# Fitting a nanobody to an XRE family regulator

How does a binder cover greasy side chains while satisfying the polar groups between them? This site on an XRE family transcriptional regulator poses that problem: its helices present hydrophobic F34, L38, I64 and Y68 alongside polar H28, D37 and N67.

Target sequence: MQKLTKKQKLRKQELKPKTKLRKERKKHELTTVFMADLIGLKDRRQYEQKESGKAPFHDYEISIISNYFHKTESELFF

Starting nanobody: QVQLVESGGGLVQAGGSLRLSCAASRRTSRIVNMAWFRQAPGKEREFVAKINFALVTTTYGDSVKGRFTISRDKGKNTVYLQMDSLKPEDTAVYYCAASESMLAGEREEDYDYWGQGTQVTVSS

Computed backbone of the complex, before any changes:
Amino acid sequence: MQKLTKKQKLRKQELKPKTKLRKERKKHELTTVFMADLIGLKDRRQYEQKESGKAPFHDYEISIISNYFHKTESELFF
Amino acid sequence: QVQLVESGGGLVQAGGSLRLSCAASRRTSRIVNMAWFRQAPGKEREFVAKINFALVTTTYGDSVKGRFTISRDKGKNTVYLQMDSLKPEDTAVYYCAASESMLAGEREEDYDYWGQGTQVTVSS
Repeated sequence: MQKLTKKQKLRKQELKPKTKLRKERKKHELTTVFMADLIGLKDRRQYEQKESGKAPFHDYEISIISNYFHKTESELFF
Repeated sequence: QVQLVESGGGLVQAGGSLRLSCAASRRTSRIVNMAWFRQAPGKEREFVAKINFALVTTTYGDSVKGRFTISRDKGKNTVYLQMDSLKPEDTAVYYCAASESMLAGEREEDYDYWGQGTQVTVSS
């Protein structure tokens, strides 16, 4: 088994499922296909990985989503 | 299906102000752009203003820049058109339109959903 890099260790520790975002998305009855399109992703699976904490959101993706829901980064991502 | 309902139209003296509202059905959640268009008697329908909910950008037709302001009700699929310094040539039926596309611009064809319209009449 390969040892985790410093980056991989930090991501494992800090990159968490975005449960507040998921709750807000479901409250508005939005699909992950819609969310992917909203932030310029080609595939809903790319969005699903970010929402589940398996990949990070970029700062501009966070900005777009925060604007759309009119909620702060803290309210949705942290 | 999305349904759009406009309100706030009426009769106003030149130089006055009106605020139009457009609410999308509460169940719609796929709207990204909302816009206002208008049609005066004997003229073609004309783009007035639009707002992109995700990018928080607004666009205005040349004839209304500086006098009209489009805004979104805090996180909702509701928009307002604040119309200041109204002129007789602003007299028209004002239509709300909505699009699920990030790419919707100033063309009627860019919009998927339309309201029934509200009359604005500006007397001299």

The structures here are modeled, so read every effect on binding as a prediction rather than a measurement. Numbering runs sequentially along each chain, without an antibody scheme. Edits are always to the binder, and each variant is compared with the parent sequence, the best design so far.

## CDR1 and CDR2 against the helices

What does A54T do in CDR2, where alanine packs on target L38 and hydrogen-bonds through its backbone to target N67? It brings a large predicted loss, with no reliable bound arrangement. Threonine branches at its first side-chain carbon, the beta carbon, and may crowd a spot that fits a methyl group.

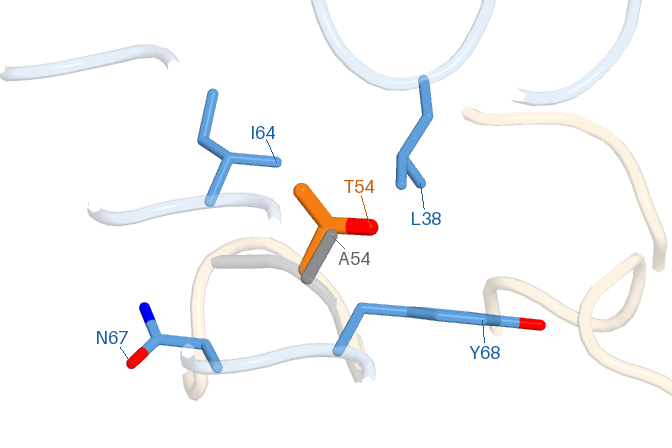
A54T laid onto the parent's pose near target L38, I64, N67 and Y68, with the old side chain gray, the new one orange and target residues blue. In every panel, a dashed line is a polar contact in that particular model; the discussion ignores those that don't recur across predictions.

How about S29L with F53W? In CDR1, S29 hydrogen-bonds to target Y68 and the backbone of H28, while F53 in CDR2 rests on Y68. The pair underperforms in silico, and its placement becomes uncertain. Leucine lacks serine's hydroxyl and tryptophan needs more room, so either could be responsible.

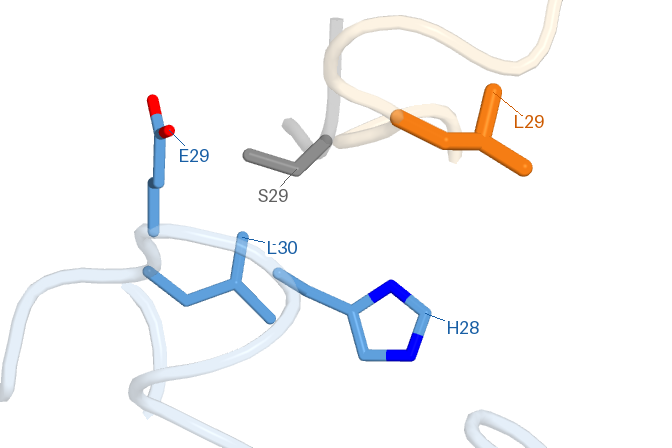
S29L beside target H28, E29 and L30.

Can I31V and L55F be accommodated, given that the backbone of I31 in CDR1 bonds to target Y68 and L55 in CDR2 touches target I64? Together they are predicted to be severely damaging. No convincing complex forms, perhaps because valine supports the loop less well or the phenyl ring fits poorly against I64.

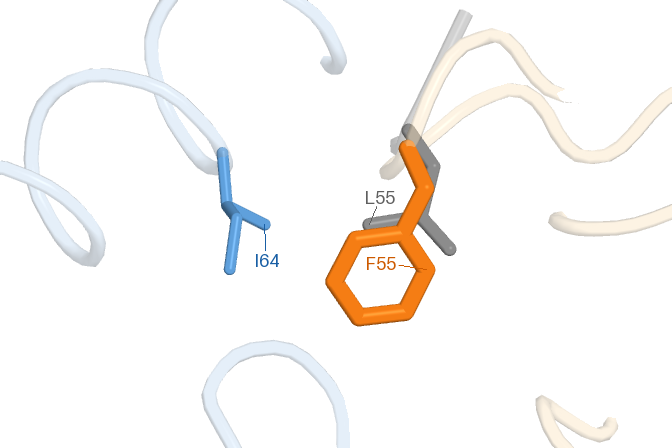
L55F next to target I64.

What follows from A54I and V56I, enlarging CDR2 residues that meet target L38 and N67, respectively? The predicted loss is large, and the binder finds no dependable position. Beta branching at 54 is again a suspect, although the second edit clouds the inference.

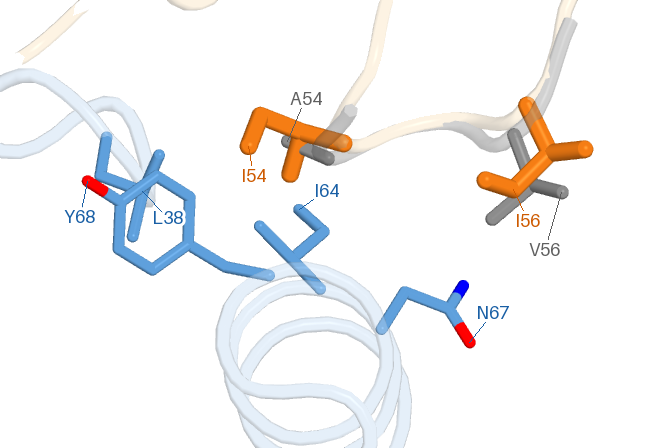
A54I and V56I with target L38, I64, N67 and Y68.

## CDR2 and CDR3

Where do V56A and S101R lead? V56 lies against target N67, while S101 in CDR3 has no lasting contact. The pair is predicted to be advantageous and enters the parent sequence. A56 still touches N67 and R101 finds no steady partner, so the contacts do not explain the gain.

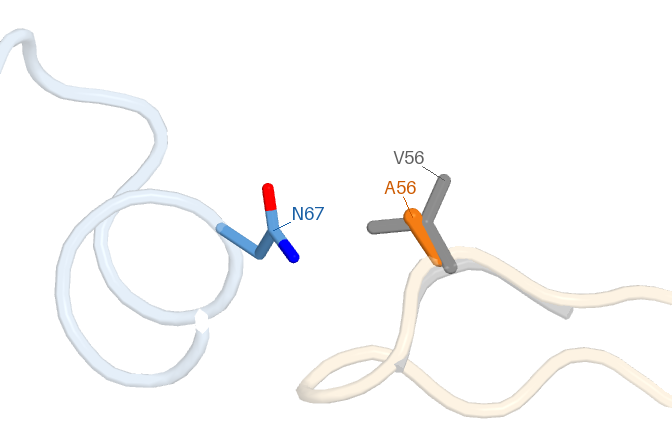
V56A beside target N67.

What if A54V and L55E replace the binder's contacts with target L38 and I64? This variant underperforms badly in silico, without a well-defined complex. Valine may crowd position 54, and glutamate places a charge against a hydrocarbon surface that cannot compensate for lost water.

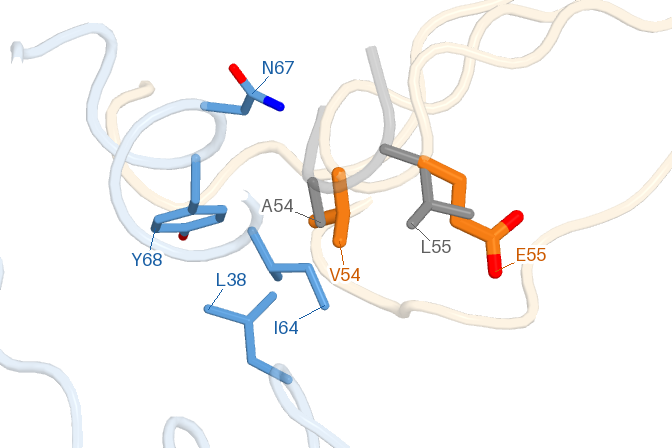
A54V and L55E near target L38, I64, N67 and Y68.

## The patch around target F34

How does the design respond to V32A and D112L? V32 in CDR1 covers target F34 and L38, whereas D112 in CDR3 has no stable contact. The answer is a predicted gain, and both edits carry forward. A32 keeps only F34 and L112 has no steady partner, but binder M102 now packs on target D37 and hydrogen-bonds to it through its backbone. Either edit might let CDR3 settle closer.

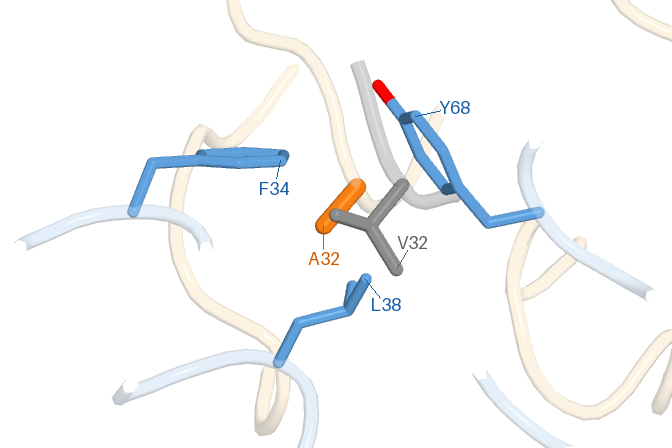
V32A with target F34, L38 and Y68.

What happens with R30I in CDR1, where arginine lies across target L30 and F34? The edit is predicted to be very damaging, leaving no trustworthy binding geometry. Isoleucine is hydrophobic, but its short, branched shape may be unable to follow arginine's path.

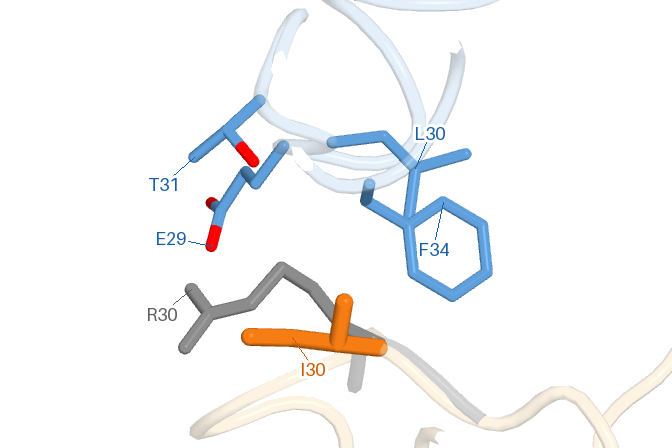
R30I near target E29, L30, T31 and F34.

And R30M, replacing that same arginine against target L30 and F34? It outperforms the parent sequence in silico and takes its place. Methionine keeps both contacts and adds target T31. A flexible, unbranched chain probably supplies the reach, without bringing a charge to the greasy patch.

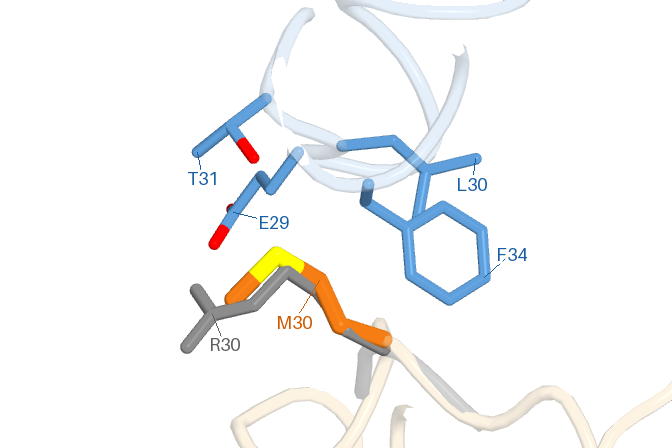
R30M near target E29, L30, T31 and F34.

## CDR3 near target D37

What comes of R26E with R101Y? R26 in CDR1 only grazes target E29, while R101, in the current parent sequence, forms a salt bridge with target D37. A large predicted loss follows, and the docking is unresolved. Tyrosine cannot make the salt bridge, and glutamate may repel E29; their effects cannot be separated here.

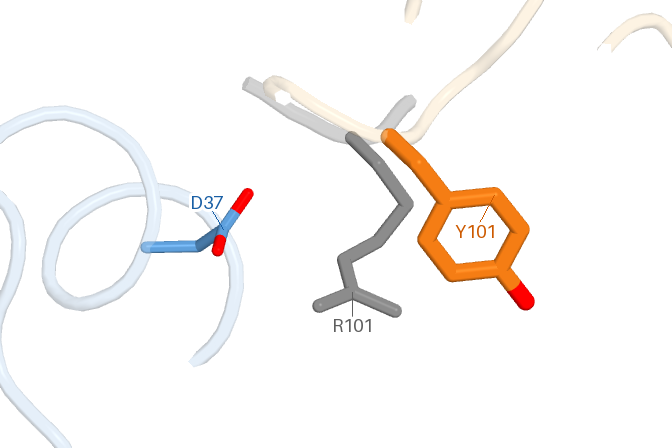
R101Y beside target D37.

How do L55F and E100P fare, when L55 sits on target I64 and E100 in CDR3 just brushes target F34 and D37? They fall far below the parent sequence in silico, with no credible fit. Proline may distort CDR3, or the ring at 55 may be awkward, but neither is tested alone.

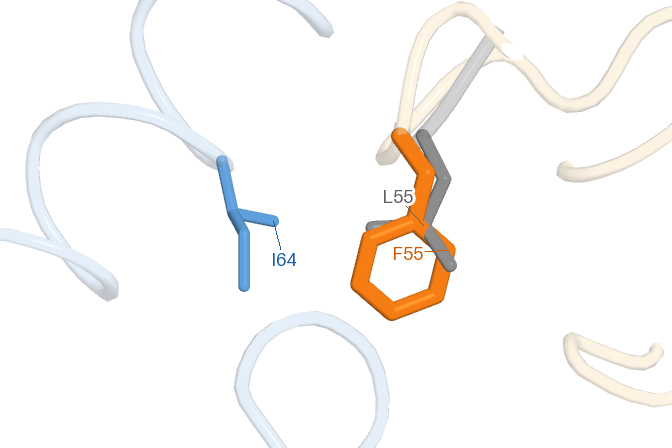
L55F against target I64.

What does R101T alone do, replacing the arginine paired with target D37? It is predicted to be strongly damaging, and no clear bound position emerges. Short, neutral threonine cannot replace the ion pair. Earlier designs dock with serine here, so the reliance on arginine may have developed with the other edits.

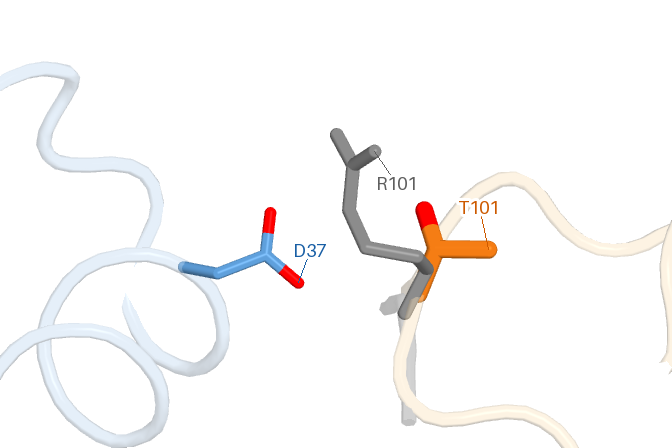
R101T laid onto the parent's pose beside target D37.

## CDR1 beside target Y68

Does side-chain shape matter in I31L, when isoleucine's contact with target Y68 is a backbone hydrogen bond? The swap produces a large predicted loss. That bond survives, but binder A32 loses its contact with target F34. Moving the branch point probably shifts how the loop sits.

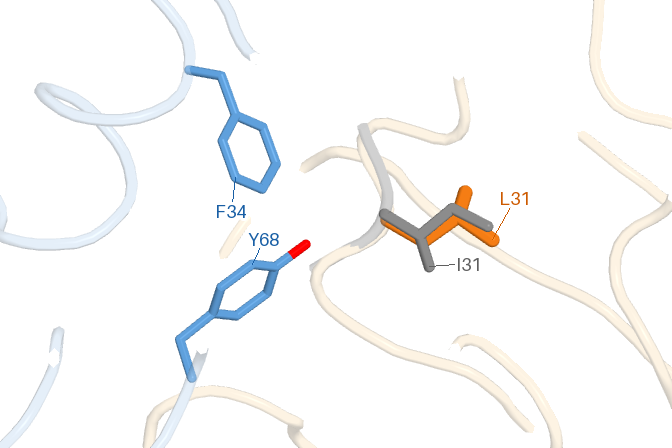
I31L with target F34 and Y68.

What about S29D and A32P, where serine bonds to the backbone of target H28 and alanine touches target F34? The variant underperforms heavily in silico and cannot be placed with confidence. Aspartate normally cannot donate a side-chain hydrogen bond as serine does, and proline restricts the backbone; either may unsettle CDR1.

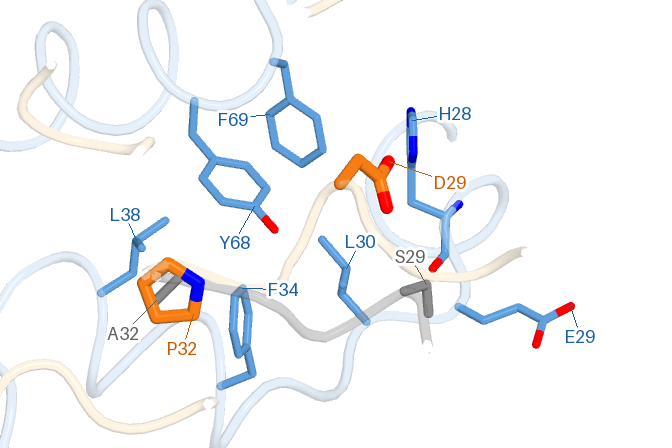
S29D and A32P laid onto the parent's pose near target H28, F34, L38 and Y68.

How would I31P and A54V affect the backbone bond from I31 to target Y68 and the packing of A54 on target L38? The combination is predicted to be highly damaging, with no settled complex. Proline removes the backbone NH, while valine again introduces a branch at 54, so both are plausible causes.

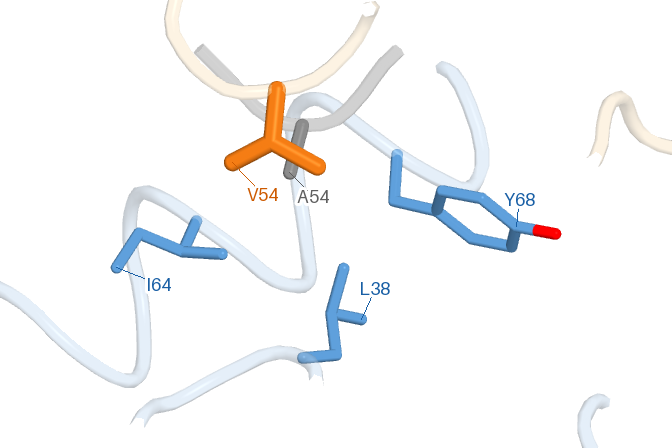
A54V near target L38, I64 and Y68.

What does I31Y do, putting a ring on the residue whose backbone bonds to target Y68? The predicted loss is large, and the binding arrangement is indeterminate. As with the other replacements here, the loop may need isoleucine's particular shape.

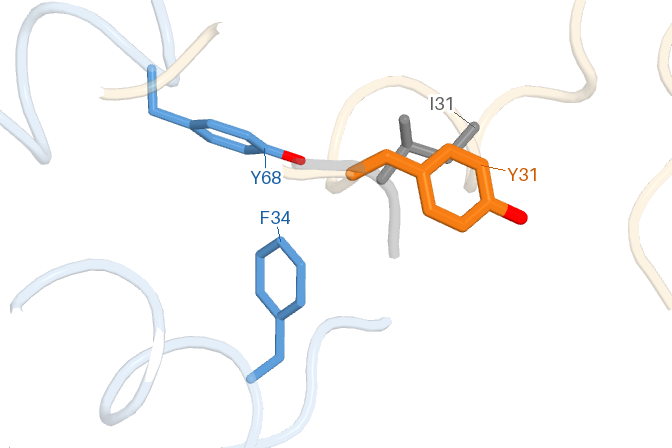
I31Y laid onto the parent's pose near target F34 and Y68.

## What this target wants

The best design carries R30M, V32A, V56A, S101R and D112L. It far outperforms the starting nanobody in silico, although its predicted interface is only moderately confident.

Final nanobody: QVQLVESGGGLVQAGGSLRLSCAASRRTSMIANMAWFRQAPGKEREFVAKINFALATTTYGDSVKGRFTISRDKGKNTVYLQMDSLKPEDTAVYYCAASERMLAGEREEDYLYWGQGTQVTVSS

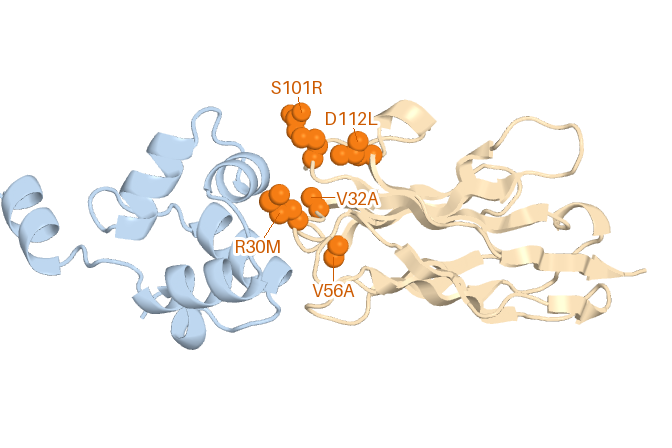
The whole final complex, with the target pale blue, the binder pale orange and side chains that differ from the start as orange spheres.

In CDR1, the predictions favor a flexible, unbranched hydrophobic residue at 30, with methionine covering target L30, T31 and F34. They favor isoleucine at 31, its backbone bonded to target Y68. The preferred design also has serine at 29, bonded to the backbone of target H28, and a small alanine at 32 against F34, though neither position is tested alone.

In CDR2, they favor alanine at 54 against target L38. Hydrophobic F53 and L55 cover target Y68 and I64, but evidence for keeping them comes only from paired edits. In CDR3, a long, positive side chain at 101 suits target D37, with binder M102 contacting D37 and L38. Framework R72 and K74, never varied, meet the backbone of target Y68 and target H70, respectively.

The predictions argue against beta branching at 30 or 54, replacing I31, and removing the charge at 101. Prolines in the contacting loops and acidic residues at 26, 29 or 55 also warrant caution, though each appears only alongside another edit.